Designing a minibinder for an archaeal HTH domain-containing protein

The target is an HTH domain-containing protein from a Candidatus Bathyarchaeota archaeon, possibly just one domain of it.

Target sequence: MYILRLSDLEKYILRTLSSSDKPLTCIEIARKLGIDGRKIAGKLRALKRLNYVIESDKKYSITHRGRDALLDL

Starting binder, 93 residues: SPFYTAEERRRLVKLFRKVKALVRESRYKKPEKYDAYFKVALIMSDLIVGGASEEGIKALEEAIKDVKDNKEMVEIAERFLKLAIEARRKAQQ

The two are predicted to dock like this:
Amino acid sequence: MYILRLSDLEKYILRTLSSSDKPLTCIEIARKLGIDGRKIAGKLRALKRLNYVIESDKKYSITHRGRDALLDL
Amino acid sequence: SPFYTAEERRRLVKLFRKVKALVRESRYKKPEKYDAYFKVALIMSDLIVGGASEEGIKALEEAIKDVKDNKEMVEIAERFLKLAIEARRKAQQ
């Protein structure tokens, strides 16, 4: 079985989304993390491909699969 | 993290896995509590990986207050908390 490991930045993005009461735009995530928005956008595309996040109206939220990934030791 | 002995880590991981199962179950049995239960599990995971910081212990204590409706989760999380505090005390020696 192959297990894909999240990068530290991907983990920070998922944690940010999991603690938020509402979906967040890429810019909002970048502001909260103090990280370049282009790096956040690239990671959001990767997380979306894995179904760890969903995008609606340019806002992102974490899925149950994304939350499960955060709990994987 | 090498913060814990092998035995300490095994005991903490065993308790964490029980909470993780309760969190997954809550998705369909009690979805309105899922976020609170998930937060307990996430803090436990952080304490295993990063060690028993004072901040992490306090965060777990606070998160437990939001899950008092689930006595099984409270019991497991409080046992985890006791072990983490003990491990911290030993590590400071």
């Amino acid at each position: 079985m192959y297990i894909l490991r999240l990068s530290d930045l991907e983990k920070y993005i998922l944690r940010t989304l999991s603690s938020s009461d509402k979906p967040l735009t890429c810019i909002e995530i970048a502001r909260k993390l103090g990280i370049d928005g282009r790096k956040i956008a690239g990671k959001l595309r990767a997380l979306k491909r894995l179904n760890y996040v969903i995008e609606s109206d340019k806002k992102y939220s974490i899925t149950h699969r994304g939350r499960d990934a955060l709990l994987d030791l | 993290s090498p913060f814990y002995t092998a035995e300490e880590r095994r005991r903490l991981v065993k308790l964490f896995r029980k909470v993780k199962a309760l969190v997954r179950e809550s998705r369909y049995k009690k979805p309105e509590k899922y976020d609170a239960y998930f937060k307990v599990a996430l803090i436990m995971s952080d304490l295993i990986v990063g060690g028993a910081s004072e901040e992490g212990i306090k965060a777990l204590e606070e998160a437990i207050k939001d899950v008092k409706d689930n006595k099984e989760m409270v019991e497991i999380a409080e046992r985890f908390l006791k072990l983490a505090i003990e491990a911290r005390r030993k590590a400071q020696q």

Nothing here has been made or tested; structures and binding effects alike are predictions.

The binder lays two helices against the target. From the first, F16 and K20 rest on the target's L71, while R24 and R27 form salt bridges with its D68. From the second, Y34, F38, A41, L42 and I48 cover the target's H64, R67, L70, L71 and L73, while D35 and D46 pair with its R67 and R15, respectively. Each candidate mutates the running best, initially this design, and is compared with it.

1. Do F38I and L42I together reduce affinity? Yes, predicted affinity falls sharply. F38 lay against the target's R67, L70 and L71, and L42 against its R15 and L71; now the binder has no reliable placement. Isoleucine branches near the backbone and may fit poorly, though neither mutation can be singled out.

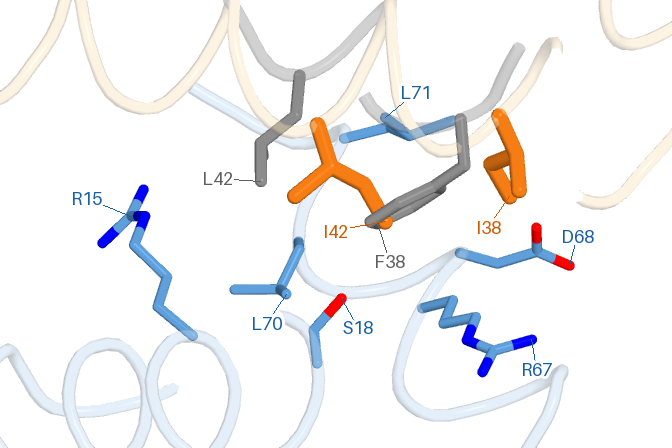
F38I and L42I near the target's R15, R67, L70 and L71, with old side chains gray, new ones orange and target residues blue. Here and below, any dashes link polar atoms that lie close in one sampled model; the description keeps to bonds found in a majority of the models.

2. Does L42Q hurt or help? It hurts predicted binding. Leucine sat snugly on the target's R15 and L71, whereas glutamine only grazes them, S18 and L70. A polar amide is probably a poor substitute on this greasy patch.

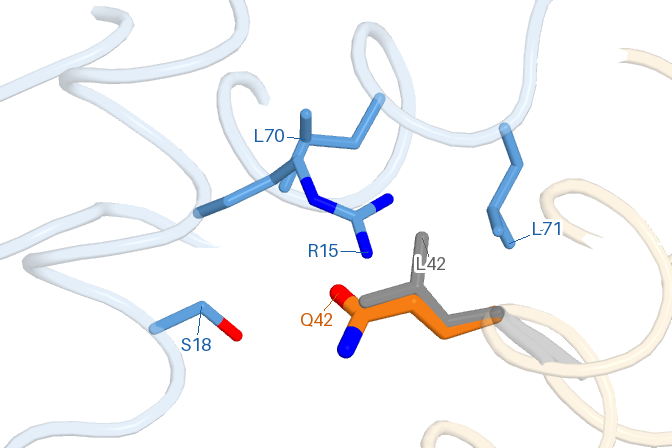
L42Q with the target's R15, S18, L70 and L71.

3. Is binding stronger or weaker with K20M? Much weaker, by prediction. Lysine leaned on the target's L71, and with methionine the docking becomes uncertain. That contact alone does not explain the loss, since methionine also suits a leucine neighbor.

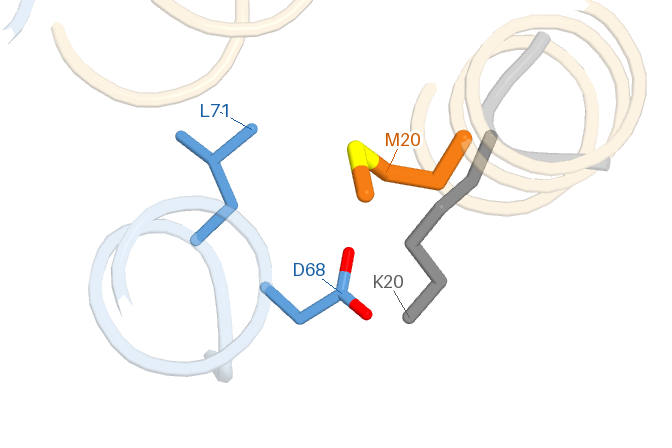
K20M with the target's D68 and L71.

4. Is it true that V49I binds about as well as the running best? True, the two are predicted to be about equal. Valine skimmed the target's L73 and isoleucine settles against it, but the extra hydrocarbon brings no clear benefit and is not kept.

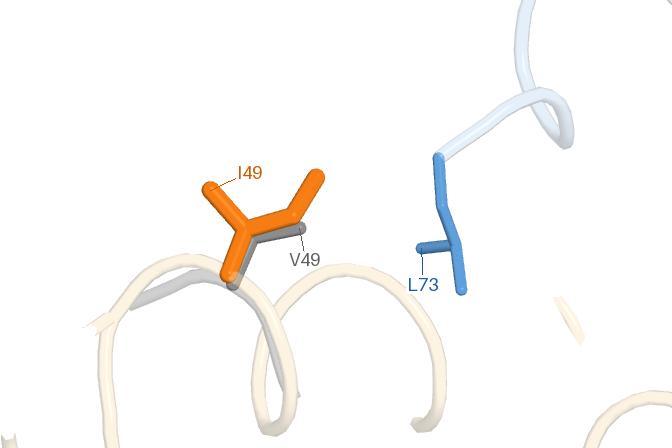
V49I with the target's L73.

5. Is binding impaired by F38M? Yes, severely in the prediction. The ring's contacts with the target's R67, L70 and L71 give way to an unresolved arrangement. Methionine is hydrophobic too, so the site probably needs phenylalanine's broad, rigid face.

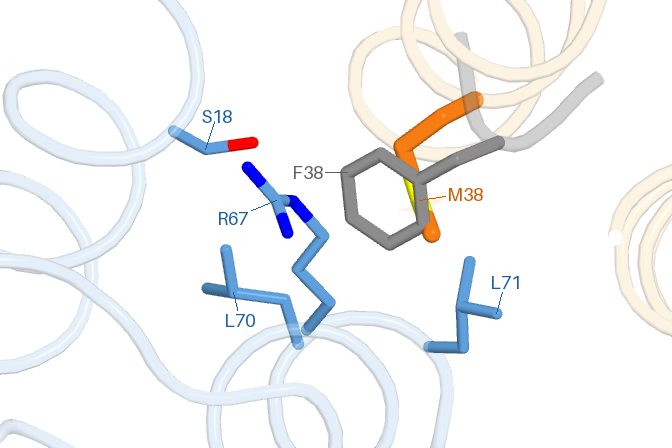
F38M with the target's S18, R67, L70 and L71.

6. Do F16Y and A41P lower affinity? Yes, computed affinity drops steeply, and no dependable complex emerges. F16 touched the target's L71 and L73, and A41 its L71. Tyrosine brings a hydroxyl toward these leucines, while proline can distort the second helix; either could be responsible.

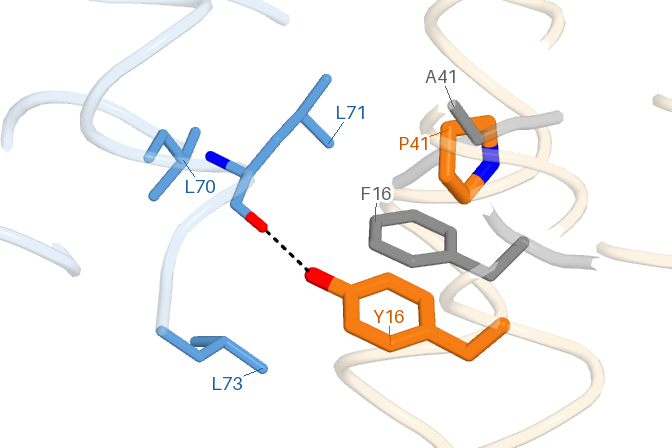
F16Y and A41P with the target's L70, L71 and L73.

7. Does K20I help or hurt? It is predicted to hurt, though less than methionine. Isoleucine only brushes the target's L71, where lysine made firm contact. With both hydrophobic replacements losing, lysine's charged tip may matter near the target's acidic D68 and D72.

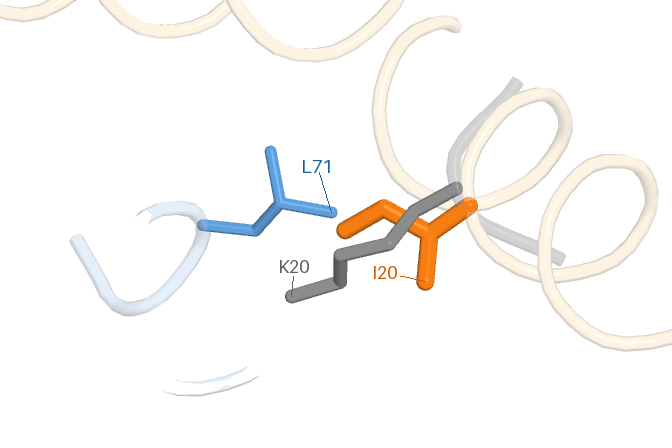
K20I with the target's L71.

8. Do K20M and A41R make binding stronger or weaker? Far weaker, as modelled. Both original residues met the target's L71, and the candidate has no trustworthy fit. Arginine may crowd alanine's spot, but K20M does comparable damage alone, so A41R cannot be judged.

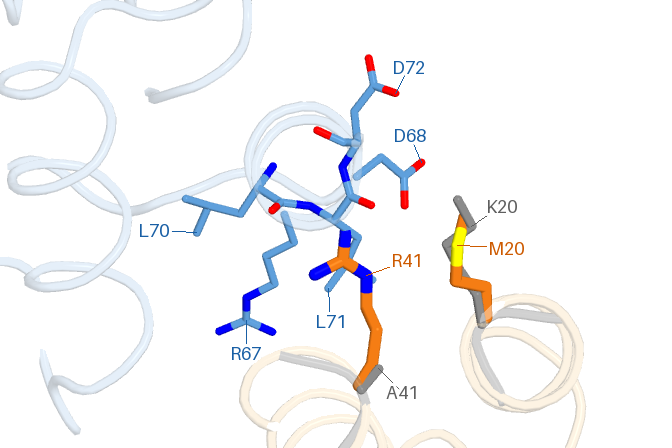
A41R and K20M, laid onto the earlier design's pose, with the target's R67, D68, L70, L71 and D72.

9. Does a candidate with Y34S and A41M roughly match the running best? No, it is expected to bind far worse, and its position is in doubt. Serine removes the ring that covered the target's H64 and R67, and methionine adds bulk where alanine met its L71. Their effects cannot be separated.

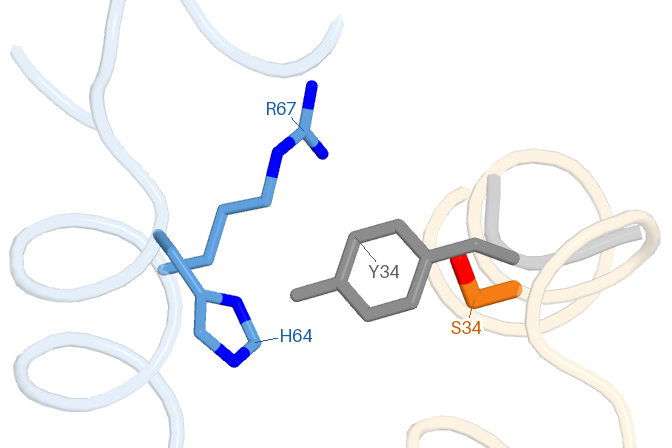
Y34S with the target's H64 and R67.

10. Does V49K impair binding? Not at all; predicted binding is enhanced. Where valine hardly reached the target's L73, lysine lies along it and hydrogen-bonds to the backbone of its D72. Since isoleucine's packing gained nothing, the polar bond is the likely benefit. This candidate becomes the running best.

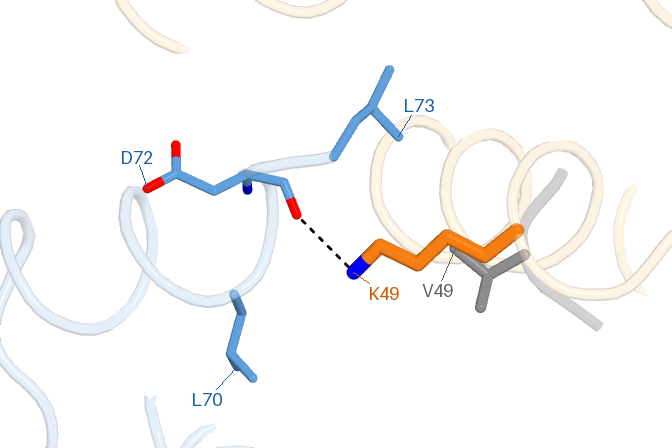
V49K with the target's L70, D72 and L73.

11. Do A41H and L42F reduce affinity? Yes, the modelled loss is large. Alanine and leucine both fitted against the target's L71, with leucine also on its R15, and now no convincing docking appears. The rings may overfill this space, separately or together.

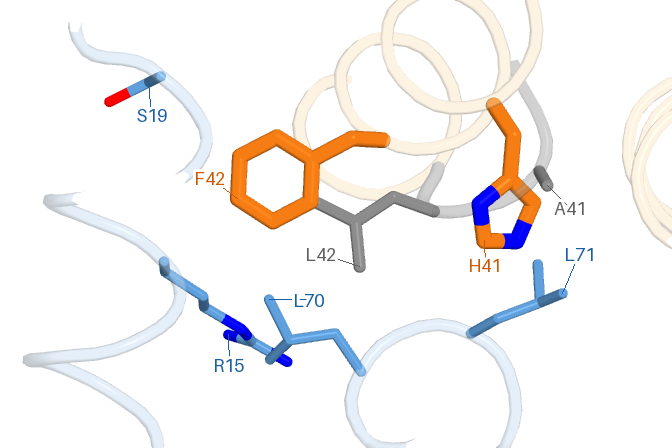
L42F and A41H with the target's R15, S19, L70 and L71.

12. Do V13F and F38Q hurt or help? They hurt predicted binding badly, leaving the complex ill-defined. V13 rested on the target's L73, and F38 on its R67, L70 and L71. Given F38M, losing that ring is a plausible cause, although added bulk at the binder's position 13 could contribute.

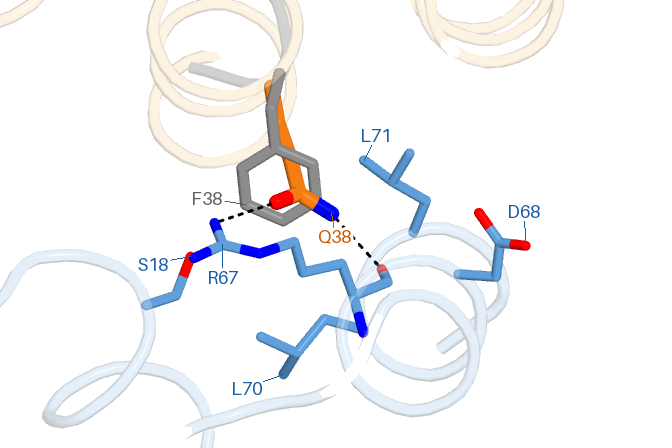
F38Q with the target's S18, R67, D68, L70 and L71.

13. Is the F38E candidate stronger or weaker? It is computed to be much weaker, with no settled placement. Glutamate might in principle pair with the target's R67, but it puts charge beside L70 and L71 there. Again, the aromatic surface appears hard to replace.

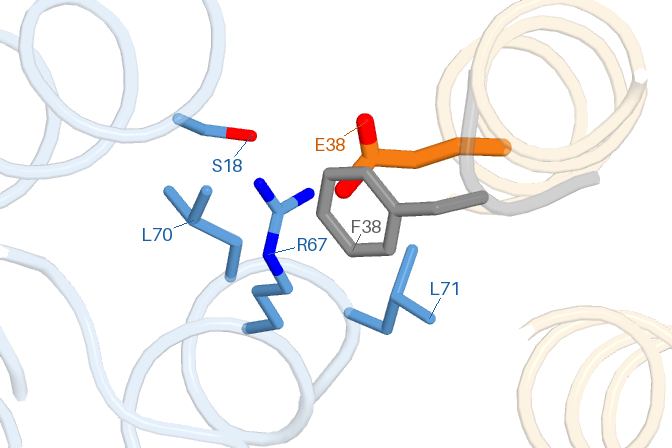
F38E with the target's S18, R67, L70 and L71.

14. Is it true that R24E leaves binding about equal? True, according to the prediction. A salt bridge to the target's D68 becomes a like-charge encounter, and the binder's R27 loses its bridge to D68 too. The binder's Y34 gains a hydrogen bond to the target's H64, which may compensate, or the bridges may contribute little. R24E is not kept.

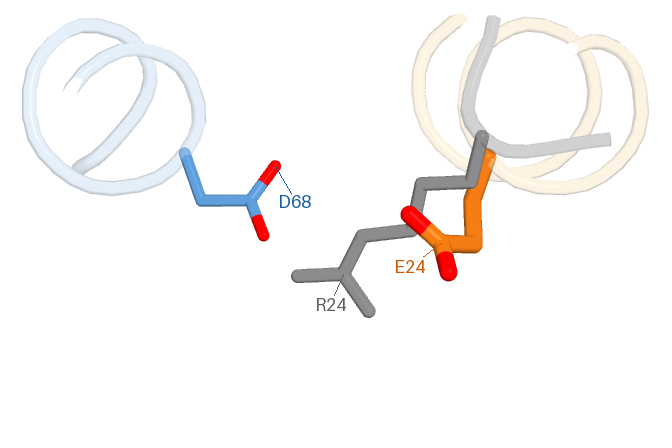
R24E with the target's D68.

15. Is binding impaired by F16M and D35Y? Yes, heavily by prediction, and the binder's location becomes unclear. The candidate gives up both a ring on the target's L71 and L73 and the starting design's acidic partner for its R67. Which matters more is unknown.

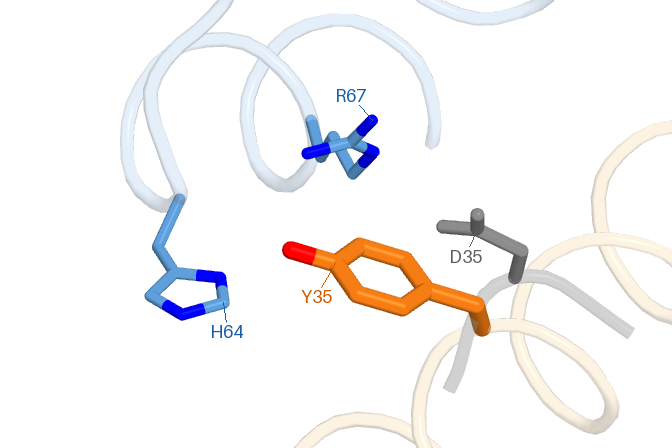
D35Y with the target's H64 and R67.

16. Do R27Q and K49P decrease affinity? Yes, predicted affinity decreases greatly. Glutamine still touches the target's H64 but loses the bridge to its D68. Proline gives up lysine's hold on the target's D72 and L73, and the binder's V13 also leaves L73. The binder's K20 gains a salt bridge to D72 without rescuing the candidate. Helix disruption by proline is plausible but unproven.

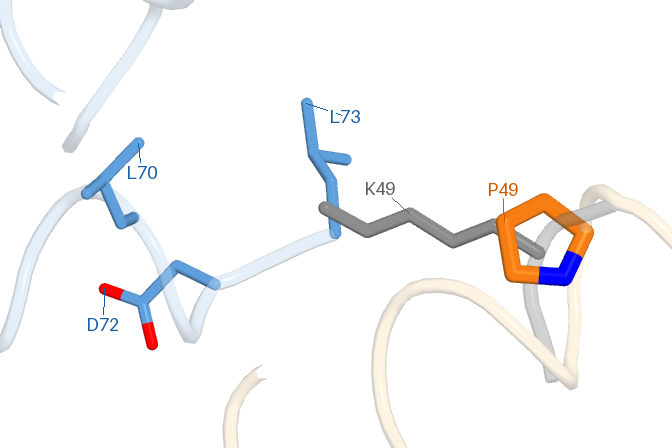
K49P with the target's L70, D72 and L73.

17. Do R27I and S45T hurt or help? They help predicted binding. Isoleucine keeps contact with the target's H64 while dropping the bridge to its D68. Threonine, a methyl group larger than serine, nestles against the target's L71 and L73, which serine scarcely reached, and the binder's K20 gains a salt bridge to the target's D72. Tighter packing may explain the gain, but neither mutation earns sole credit. Both are kept.

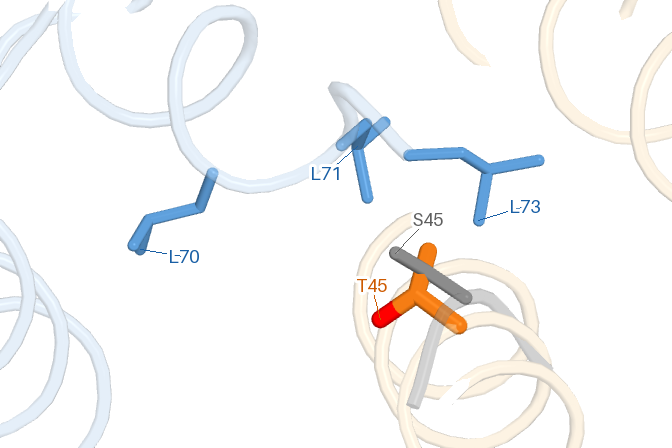
S45T with the target's L70, L71 and L73.

The best design overall carries R27I, S45T and V49K. It has a confidently modelled interface and is predicted to bind far better than the start.

Final binder: SPFYTAEERRRLVKLFRKVKALVRESIYKKPEKYDAYFKVALIMTDLIKGGASEEGIKALEEAIKDVKDNKEMVEIAERFLKLAIEARRKAQQ

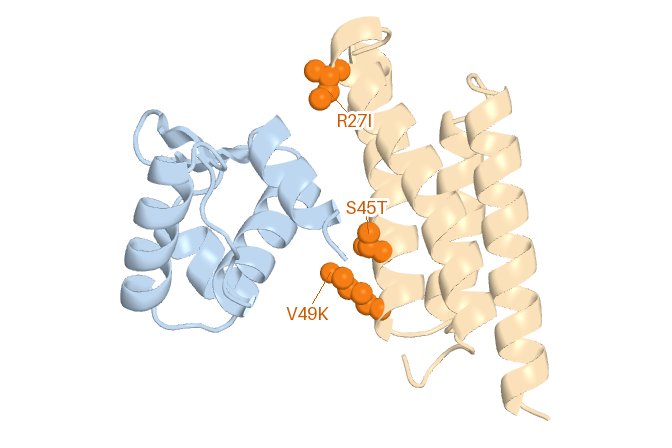
The whole final complex, target pale blue and binder pale orange, with side chains that differ from the start as orange spheres.

The predictions favor a close hydrophobic fit around the target's L70, L71 and L73. On the binder, that means the F38 ring and leucine at 42, supported by V13, F16, a small A41, T45 and I48. Y34 and I27 cover the target's H64, with Y34 also on its R67. Of these positions, only 38 and 42 were tested alone.

At the edge, the predictions favor binder lysines at 20 and 49, whose stems lie on the target's leucines and whose tips can reach its D72, even though K49 sits near the target's like-charged K11. The binder's D46 keeps its pairing with the target's R15, while bridges to the target's D68 appear negotiable.

The predictions argue against replacing the binder's F38 with flexible or charged residues, making its position 42 polar, or making its position 20 purely hydrophobic. Bulk at 41 and prolines in the second helix also look risky, though they appear only alongside other mutations.